# Designing a minibinder against SixA

How does a small helical protein hold on to a surface where nonpolar side chains lie among glutamines, acidic groups and exposed backbone? Covering the nonpolar parts is favorable, but each polar group that loses its water needs a new partner. This is the problem at a site on SixA, a phosphohistidine phosphatase from Simiduia. All structures and binding effects described here are computed, and none has been measured.

The target sequence, possibly one domain of the protein, is: MARTKLYILRHGEAQMQAATDAARQLTNFGRRQARAQAACFKPELALVEQVYVSPFLRAQQTADELFAELSGATNACRHEAAWLTPDVAIEQVIRGLEPVIAGAPVLLVSHQPLVSQLISFLSDTPVWQVSMDTASLAYLEVSVLAKGLAELKSITPALVPR

The 85-residue starting binder is: SAAEEIKKDISDLLAKARKGELTPEEFEDAALDIFKKMAEALKAKGVELSDDDKLKFLILIFDMYKSGDVGFGENGFFKDKFSKI

Predicted structure:
Amino acid sequence: MARTKLYILRHGEAQMQAATDAARQLTNFGRRQARAQAACFKPELALVEQVYVSPFLRAQQTADELFAELSGATNACRHEAAWLTPDVAIEQVIRGLEPVIAGAPVLLVSHQPLVSQLISFLSDTPVWQVSMDTASLAYLEVSVLAKGLAELKSITPALVPR
Amino acid sequence: SAAEEIKKDISDLLAKARKGELTPEEFEDAALDIFKKMAEALKAKGVELSDDDKLKFLILIFDMYKSGDVGFGENGFFKDKFSKI
């Protein structure tokens, strides 16, 4: 009956060159994307109580920019979540989400292909219809954490000039 | 090599799709055929791909189609698997 507001953010644009994939950093454009999304959705994101962020540097930096923009408007707790890295199996993502979906709004900061796969699973939307460009913010309402039992409300790209 | 052939197949698929030559169903079917070829090459090297990997492959192909990018294997997810072919 009660629905949990679930926000899913793909990290901002990242540099191609790094010692490892996990160490790839945001570009200046990627940082601006994250700040723009945080500014655009400040009233909604201010209500988020828990934020889960992939340990990969580009996701952590996206969260850094988001929290900097929200500043005093947010009291959310931020957590590093290993179950949000790019190639995690959908079953493991769902297991990580189970204790998190408890009524209060939640934000996940993660990567493709995970973000589109998760949205598709929860909303029963074909994966090719789930467009998640860098720094896109998806909003879902989750009643039960199972296949097809969430409603996809919107996917909003970051509208930032290069 | 098998990796080079698969990359070419992906490039050819994206080019055909961008010309408007494929329905959504035809695009998906062609992408799945490429996934099967990749899975067979990896199986020959002792690596098994899952149904989960299949969905991830489709997502990445669609992302390449939307972005206009033609690169594959540089985004980290399939890079390690491709190195084994």

The binder meets the target mainly through helix 3, with a contribution from helix 4. Each variant is made from and compared with the reference, the best design so far, which at first is the starting binder. Substitutions always refer to the binder.

## 1. L60M

What happens when L60, which rests against target P113, becomes methionine?

Computed binding is essentially unchanged, and the reference stays. M60 lies against the same proline, which suggests that either nonpolar side chain can cover its ring.

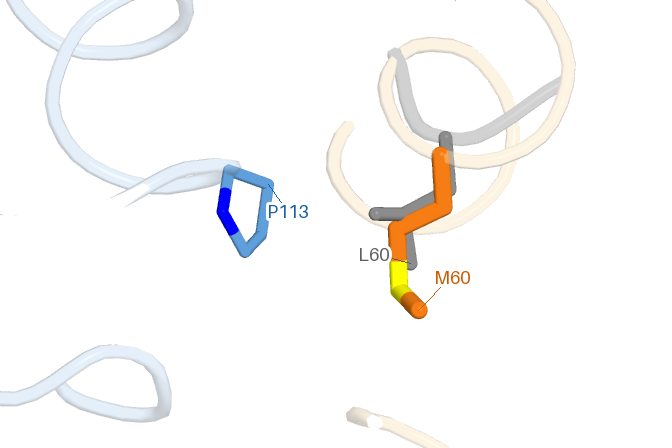
L60M is shown beside target P113, with the old side chain in gray, the new one in orange and the target residue in blue. Each close-up shows one of several predicted models, with close polar atoms joined by dashes; the description keeps to bonds found in a majority of the models.

## 2. E74V

Binder E74 sits in a loop and has no lasting contact with the target. What does valine do there?

The variant ranks about level with the reference and is not kept. V74 meets target M16, but binder D52 and K56 lose their hydrogen bonds to the backbone of target I90 and V88, respectively. D52 also moves away from the like charge of target E91. These gains and losses may cancel.

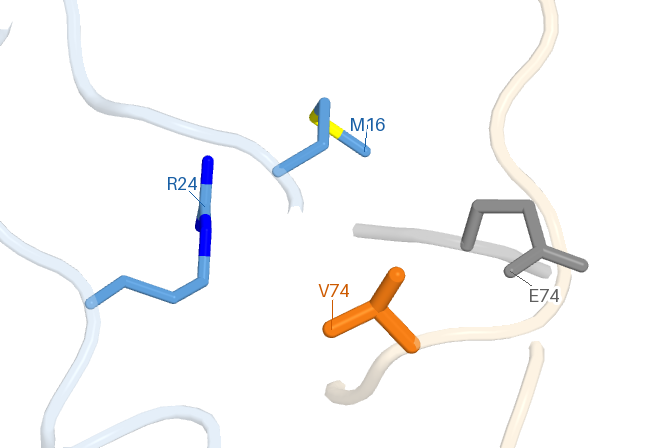
E74V is shown with target M16 and R24.

## 3. D52S+K54E+F77E

In helix 3, D52 lies against target A89 and hydrogen-bonds to target Q117 and the I90 backbone, while K54 has no regular partner. In helix 4, F77 covers target D87 and P113. How does the binder fare with serine and two glutamates in their places?

Computed binding goes down sharply, and no reliable bound arrangement emerges. Serine may be too short for the aspartate's hydrogen bonds, and E77 may repel target D87, but the effects cannot be separated.

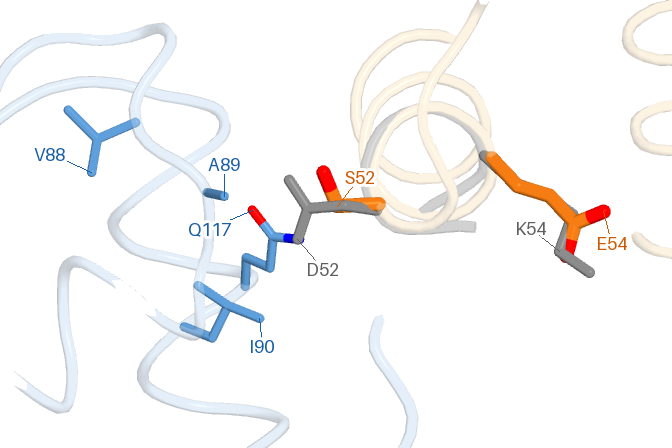
D52S and K54E are shown with target V88, A89, I90 and Q117.

## 4. I59V+F62D+D63H

Along helix 3, I59 nestles among target P113, S116, Q117 and V127, F62 grazes target W128, and D63 hydrogen-bonds to target Q112. What follows when they become valine, aspartate and histidine?

The variant ranks far lower, and its position on the target is uncertain. A smaller central side chain, a charge beside tryptophan and an altered hydrogen-bonding group could each contribute.

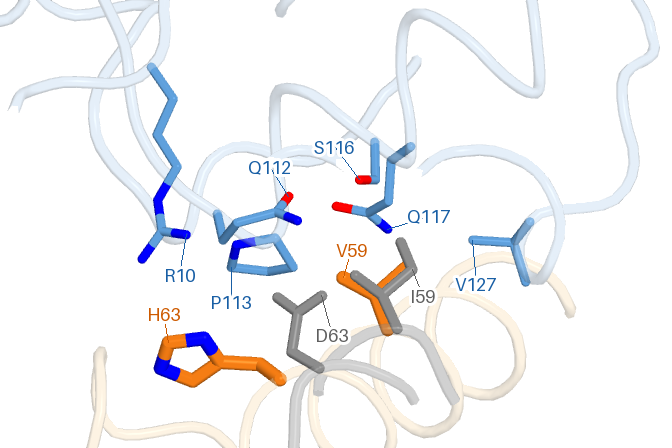
I59V and D63H appear with target R10, Q112, P113, S116, Q117 and V127.

## 5. D52L+L58V+F62L

Can leucine stand in for both D52, the partner of target I90 and Q117, and F62, at the edge of target W128, while valine replaces L58, which has no steady target contact?

Together these helix 3 substitutions are expected to reduce affinity. No dependable complex is predicted. Leucine's side chain cannot make the aspartate's hydrogen bonds, a plausible cause that this variant does not isolate.

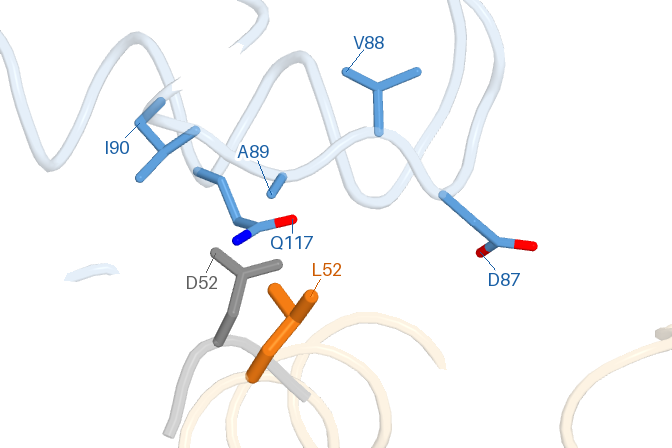
D52L is shown with target D87, V88, A89, I90 and Q117.

## 6. L60N

What if the leucine against target P113 becomes asparagine, similar in size but polar?

Computed binding drops steeply, and the binder cannot be placed with confidence. Since methionine is tolerated here, the likely requirement is a nonpolar surface. The proline ring offers an amide no hydrogen bond in exchange for lost water.

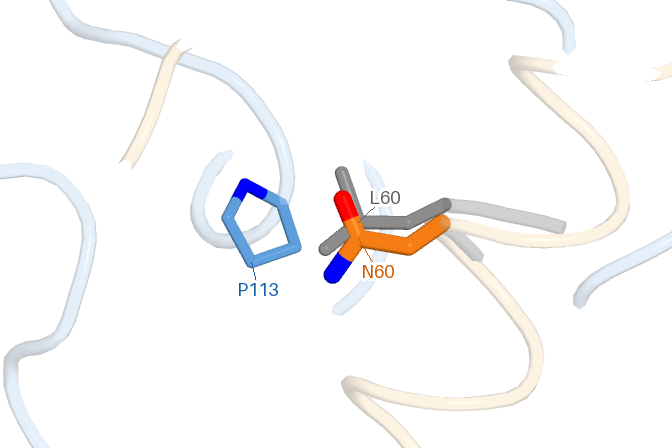
L60N appears beside target P113.

## 7. L60E+K66E+N75E

Binder L60 covers target P113, and K66, further along helix 3, hydrogen-bonds to target S131 and forms a salt bridge with target D133. Loop residue N75 brushes target D21 and R24. What does glutamate at all three positions do?

It is expected to reduce affinity greatly, and leaves no trustworthy model of the complex. A charge against the proline would fit the result for L60N, though repulsion from target D133 or D21 may also matter.

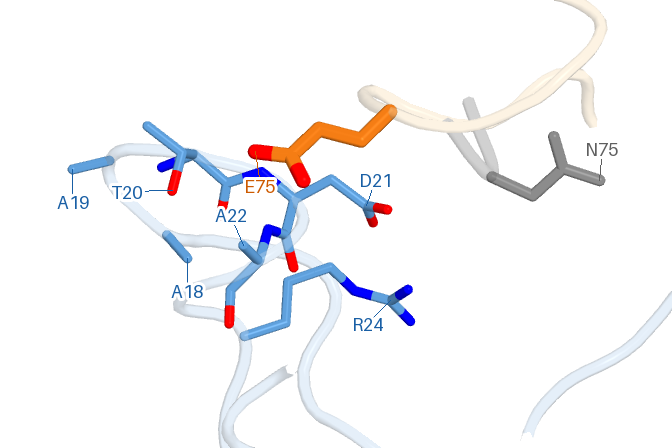
N75E is shown with target A18 through A22 and R24, with the variant laid onto the reference's pose.

## 8. L55M

L55 in helix 3 only skims target Q117. How does methionine compare?

Computed binding goes up, and L55M is carried into the new reference. M55 rests on target V127, probably because its longer, flexible side chain reaches a nonpolar patch that leucine misses. Binder D52 also no longer sits close to the negative charge of target E91.

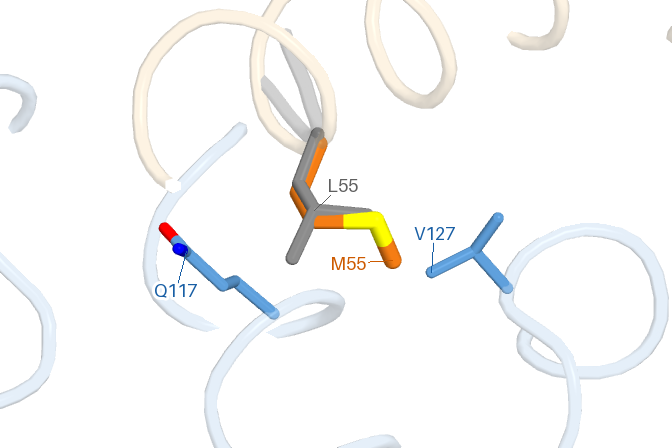
L55M is shown with target Q117 and V127.

## 9. D52N

Binder D52 still touches target A89 and hydrogen-bonds to target Q117 and the I90 backbone. What is the effect of its neutral counterpart, asparagine?

This variant ranks much lower, with no convincing placement on the target. The shapes are nearly identical, so the carboxylate itself seems to matter, perhaps as a stronger acceptor for a backbone NH.

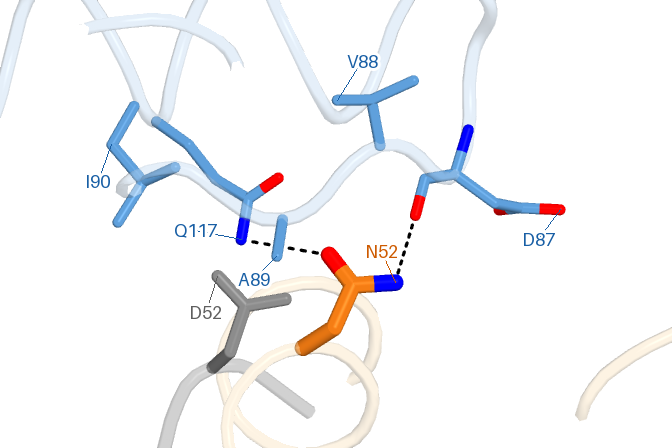
D52N appears with target D87, V88, A89, I90 and Q117.

## 10. K7L+D52N+G76I

Neither K7 in helix 1 nor G76 in helix 4 has a steady target contact. What happens when they become leucine and isoleucine, alongside D52N next to target I90 and Q117?

Computed binding falls a long way, and the bound arrangement is unresolved. D52N alone produces a similar loss, so little can be learned about its companions except that they do not rescue it.

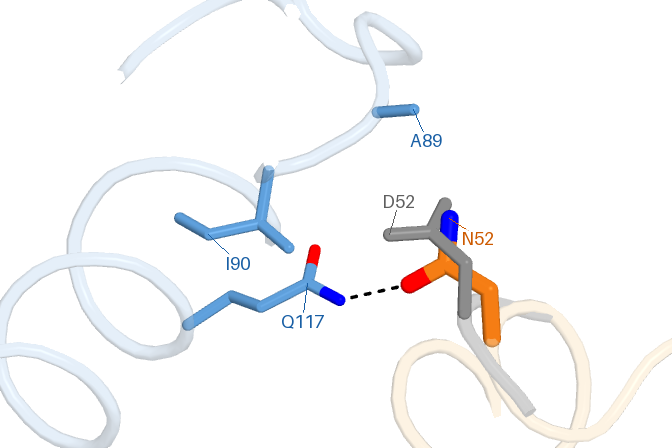
D52N is shown with target A89, I90 and Q117.

## 11. D52G

What does glycine do at position 52, where it removes the side chain that meets target A89, I90 and Q117?

The substitution is expected to reduce affinity and is not kept. G52 hydrogen-bonds to target Q117 through its backbone, but the aspartate's other contacts are gone. Binder K56 trades its bonds to target Q117 and the V88 backbone for one to the D87 backbone, and binder D63 loses its bond to target Q112. The aspartate may therefore help to position the whole helix.

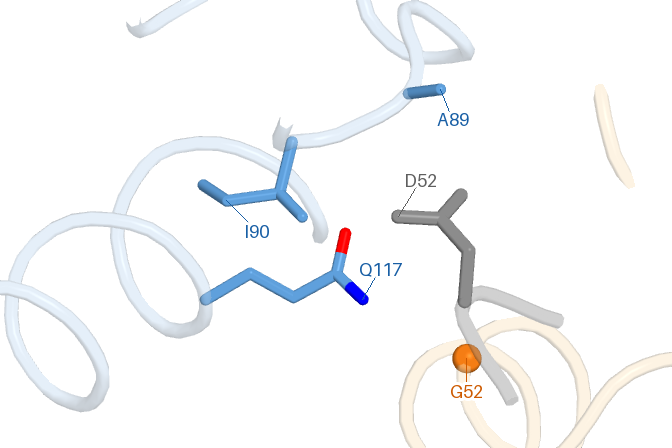
D52G appears with target A89, I90 and Q117.

## 12. M55Q+F72P+G76I

Binder M55 rests on target V127, whereas F72 in the loop and G76 in helix 4 have no consistent target partners. How do glutamine, proline and isoleucine perform in these places?

The variant ranks higher and becomes the reference, with all three substitutions kept. Q55 gives up the valine contact for a hydrogen bond to target Q117, and I76 settles against target D21. P72 makes no steady contact, though it might stiffen the loop. Any of these could contribute, and none can be credited alone.

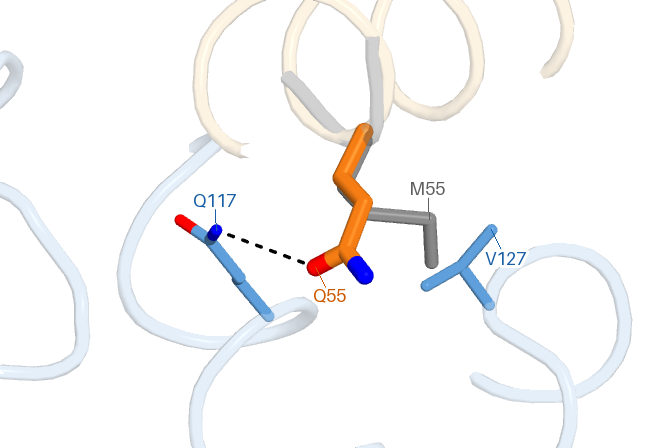
M55Q is shown with target Q117 and V127.

## 13. D63N

D63 in helix 3 hydrogen-bonds to target Q112. What changes with asparagine there?

Computed binding goes down by a wide margin, so the aspartate stays. N63 only grazes target R10 and Q112. Elsewhere, binder K56 loses its bond to the target V88 backbone, and binder D52 comes close to target E91. The carboxylate is probably the better acceptor for the glutamine, and the nearby arginine may also favor its charge.

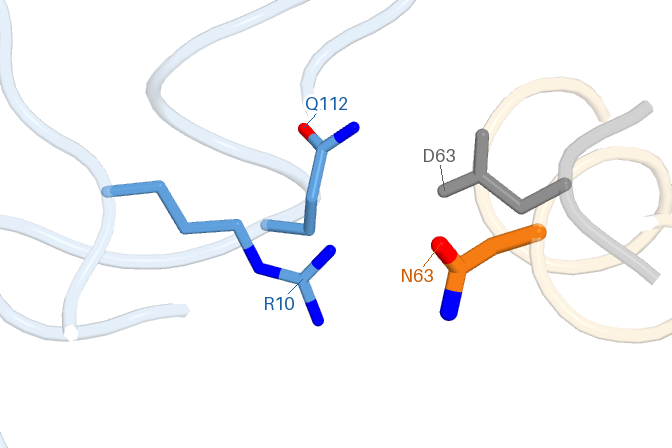
D63N appears with target R10 and Q112.

## 14. D80K

D80 in helix 4 has no lasting contact with the target. What comes of reversing its charge?

Lysine is expected to enhance affinity, and this variant becomes the reference. K80 forms a salt bridge with target D87, and binder I59 now also touches target Q112. A long, positive side chain appears to suit this acidic spot, even though binder D52 ends up near the like charge of target E91.

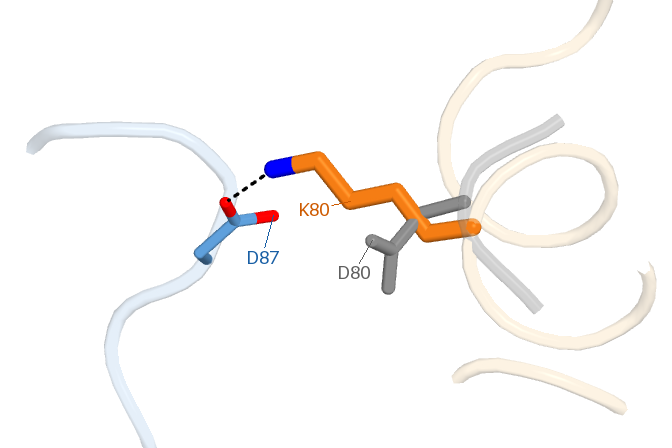
D80K is shown beside target D87.

## 15. D52N

Binder D52 now lies near target E91 while keeping its contacts with target A89, I90 and Q117. How does asparagine fare in this setting?

The variant ranks lower, and the reference is retained. N52 preserves those contacts and adds a hydrogen bond to target E91, while binder K56 loses its bond to target Q117 and gains one to the D87 backbone. The contacts do not clearly explain the loss, although weaker hydrogen bonds from a neutral amide would fit the earlier results.

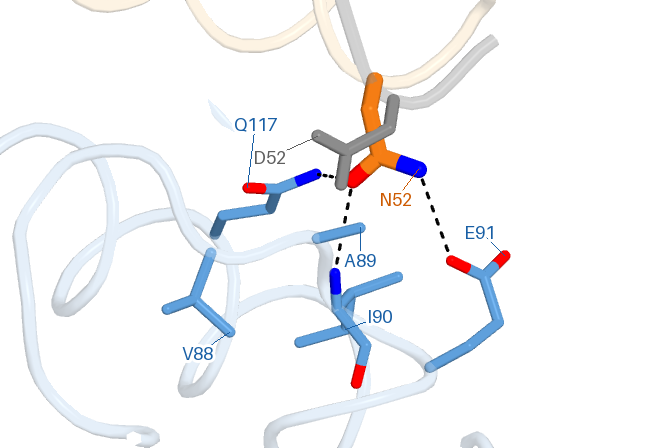
D52N appears with target V88, A89, I90, E91 and Q117.

## The resulting design

The best design overall is variant 14, which ranks far above the start and differs from it by L55Q+F72P+G76I+D80K.

Its sequence is: SAAEEIKKDISDLLAKARKGELTPEEFEDAALDIFKKMAEALKAKGVELSDDDKQKFLILIFDMYKSGDVGPGENIFFKKKFSKI

Its interface is predicted with confidence and includes binder E28, from helix 2, and F62 lying against target W128. The contacts seen earlier for binder K66, I76 and F77 are not among the steady ones in this model.

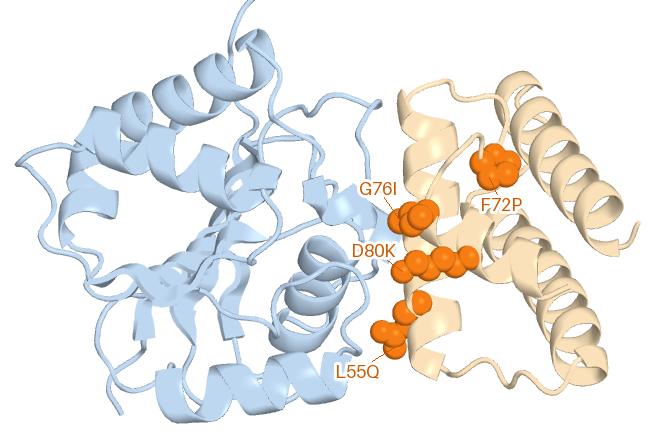
The whole complex is shown with the target in pale blue, the binder in pale orange and the side chains that differ from the start as orange spheres.

## What does this target want from a binder?

The predictions favor a helix with a nonpolar middle and an aspartate on either side. In the middle, binder I59 sits among target Q112, P113, S116, Q117 and V127, and binder F62 meets target W128, although neither position is varied alone. Position 60 needs a nonpolar side chain, such as leucine or methionine, over target P113.

On the flanks, binder D52 hydrogen-bonds to target Q117 and the I90 backbone, and binder D63 to target Q112. Binder K56 adds bonds to target Q117 and the V88 backbone. Position 55 appears to benefit from reaching a partner, either target V127 with methionine or target Q117 with glutamine, the latter tested only in combination. From helix 4, lysine at position 80 is favored opposite target D87.

The predictions argue against a polar side chain at position 60 and against replacing either aspartate. Even asparagine at position 52 or 63, conservative as it looks, lowers computed binding.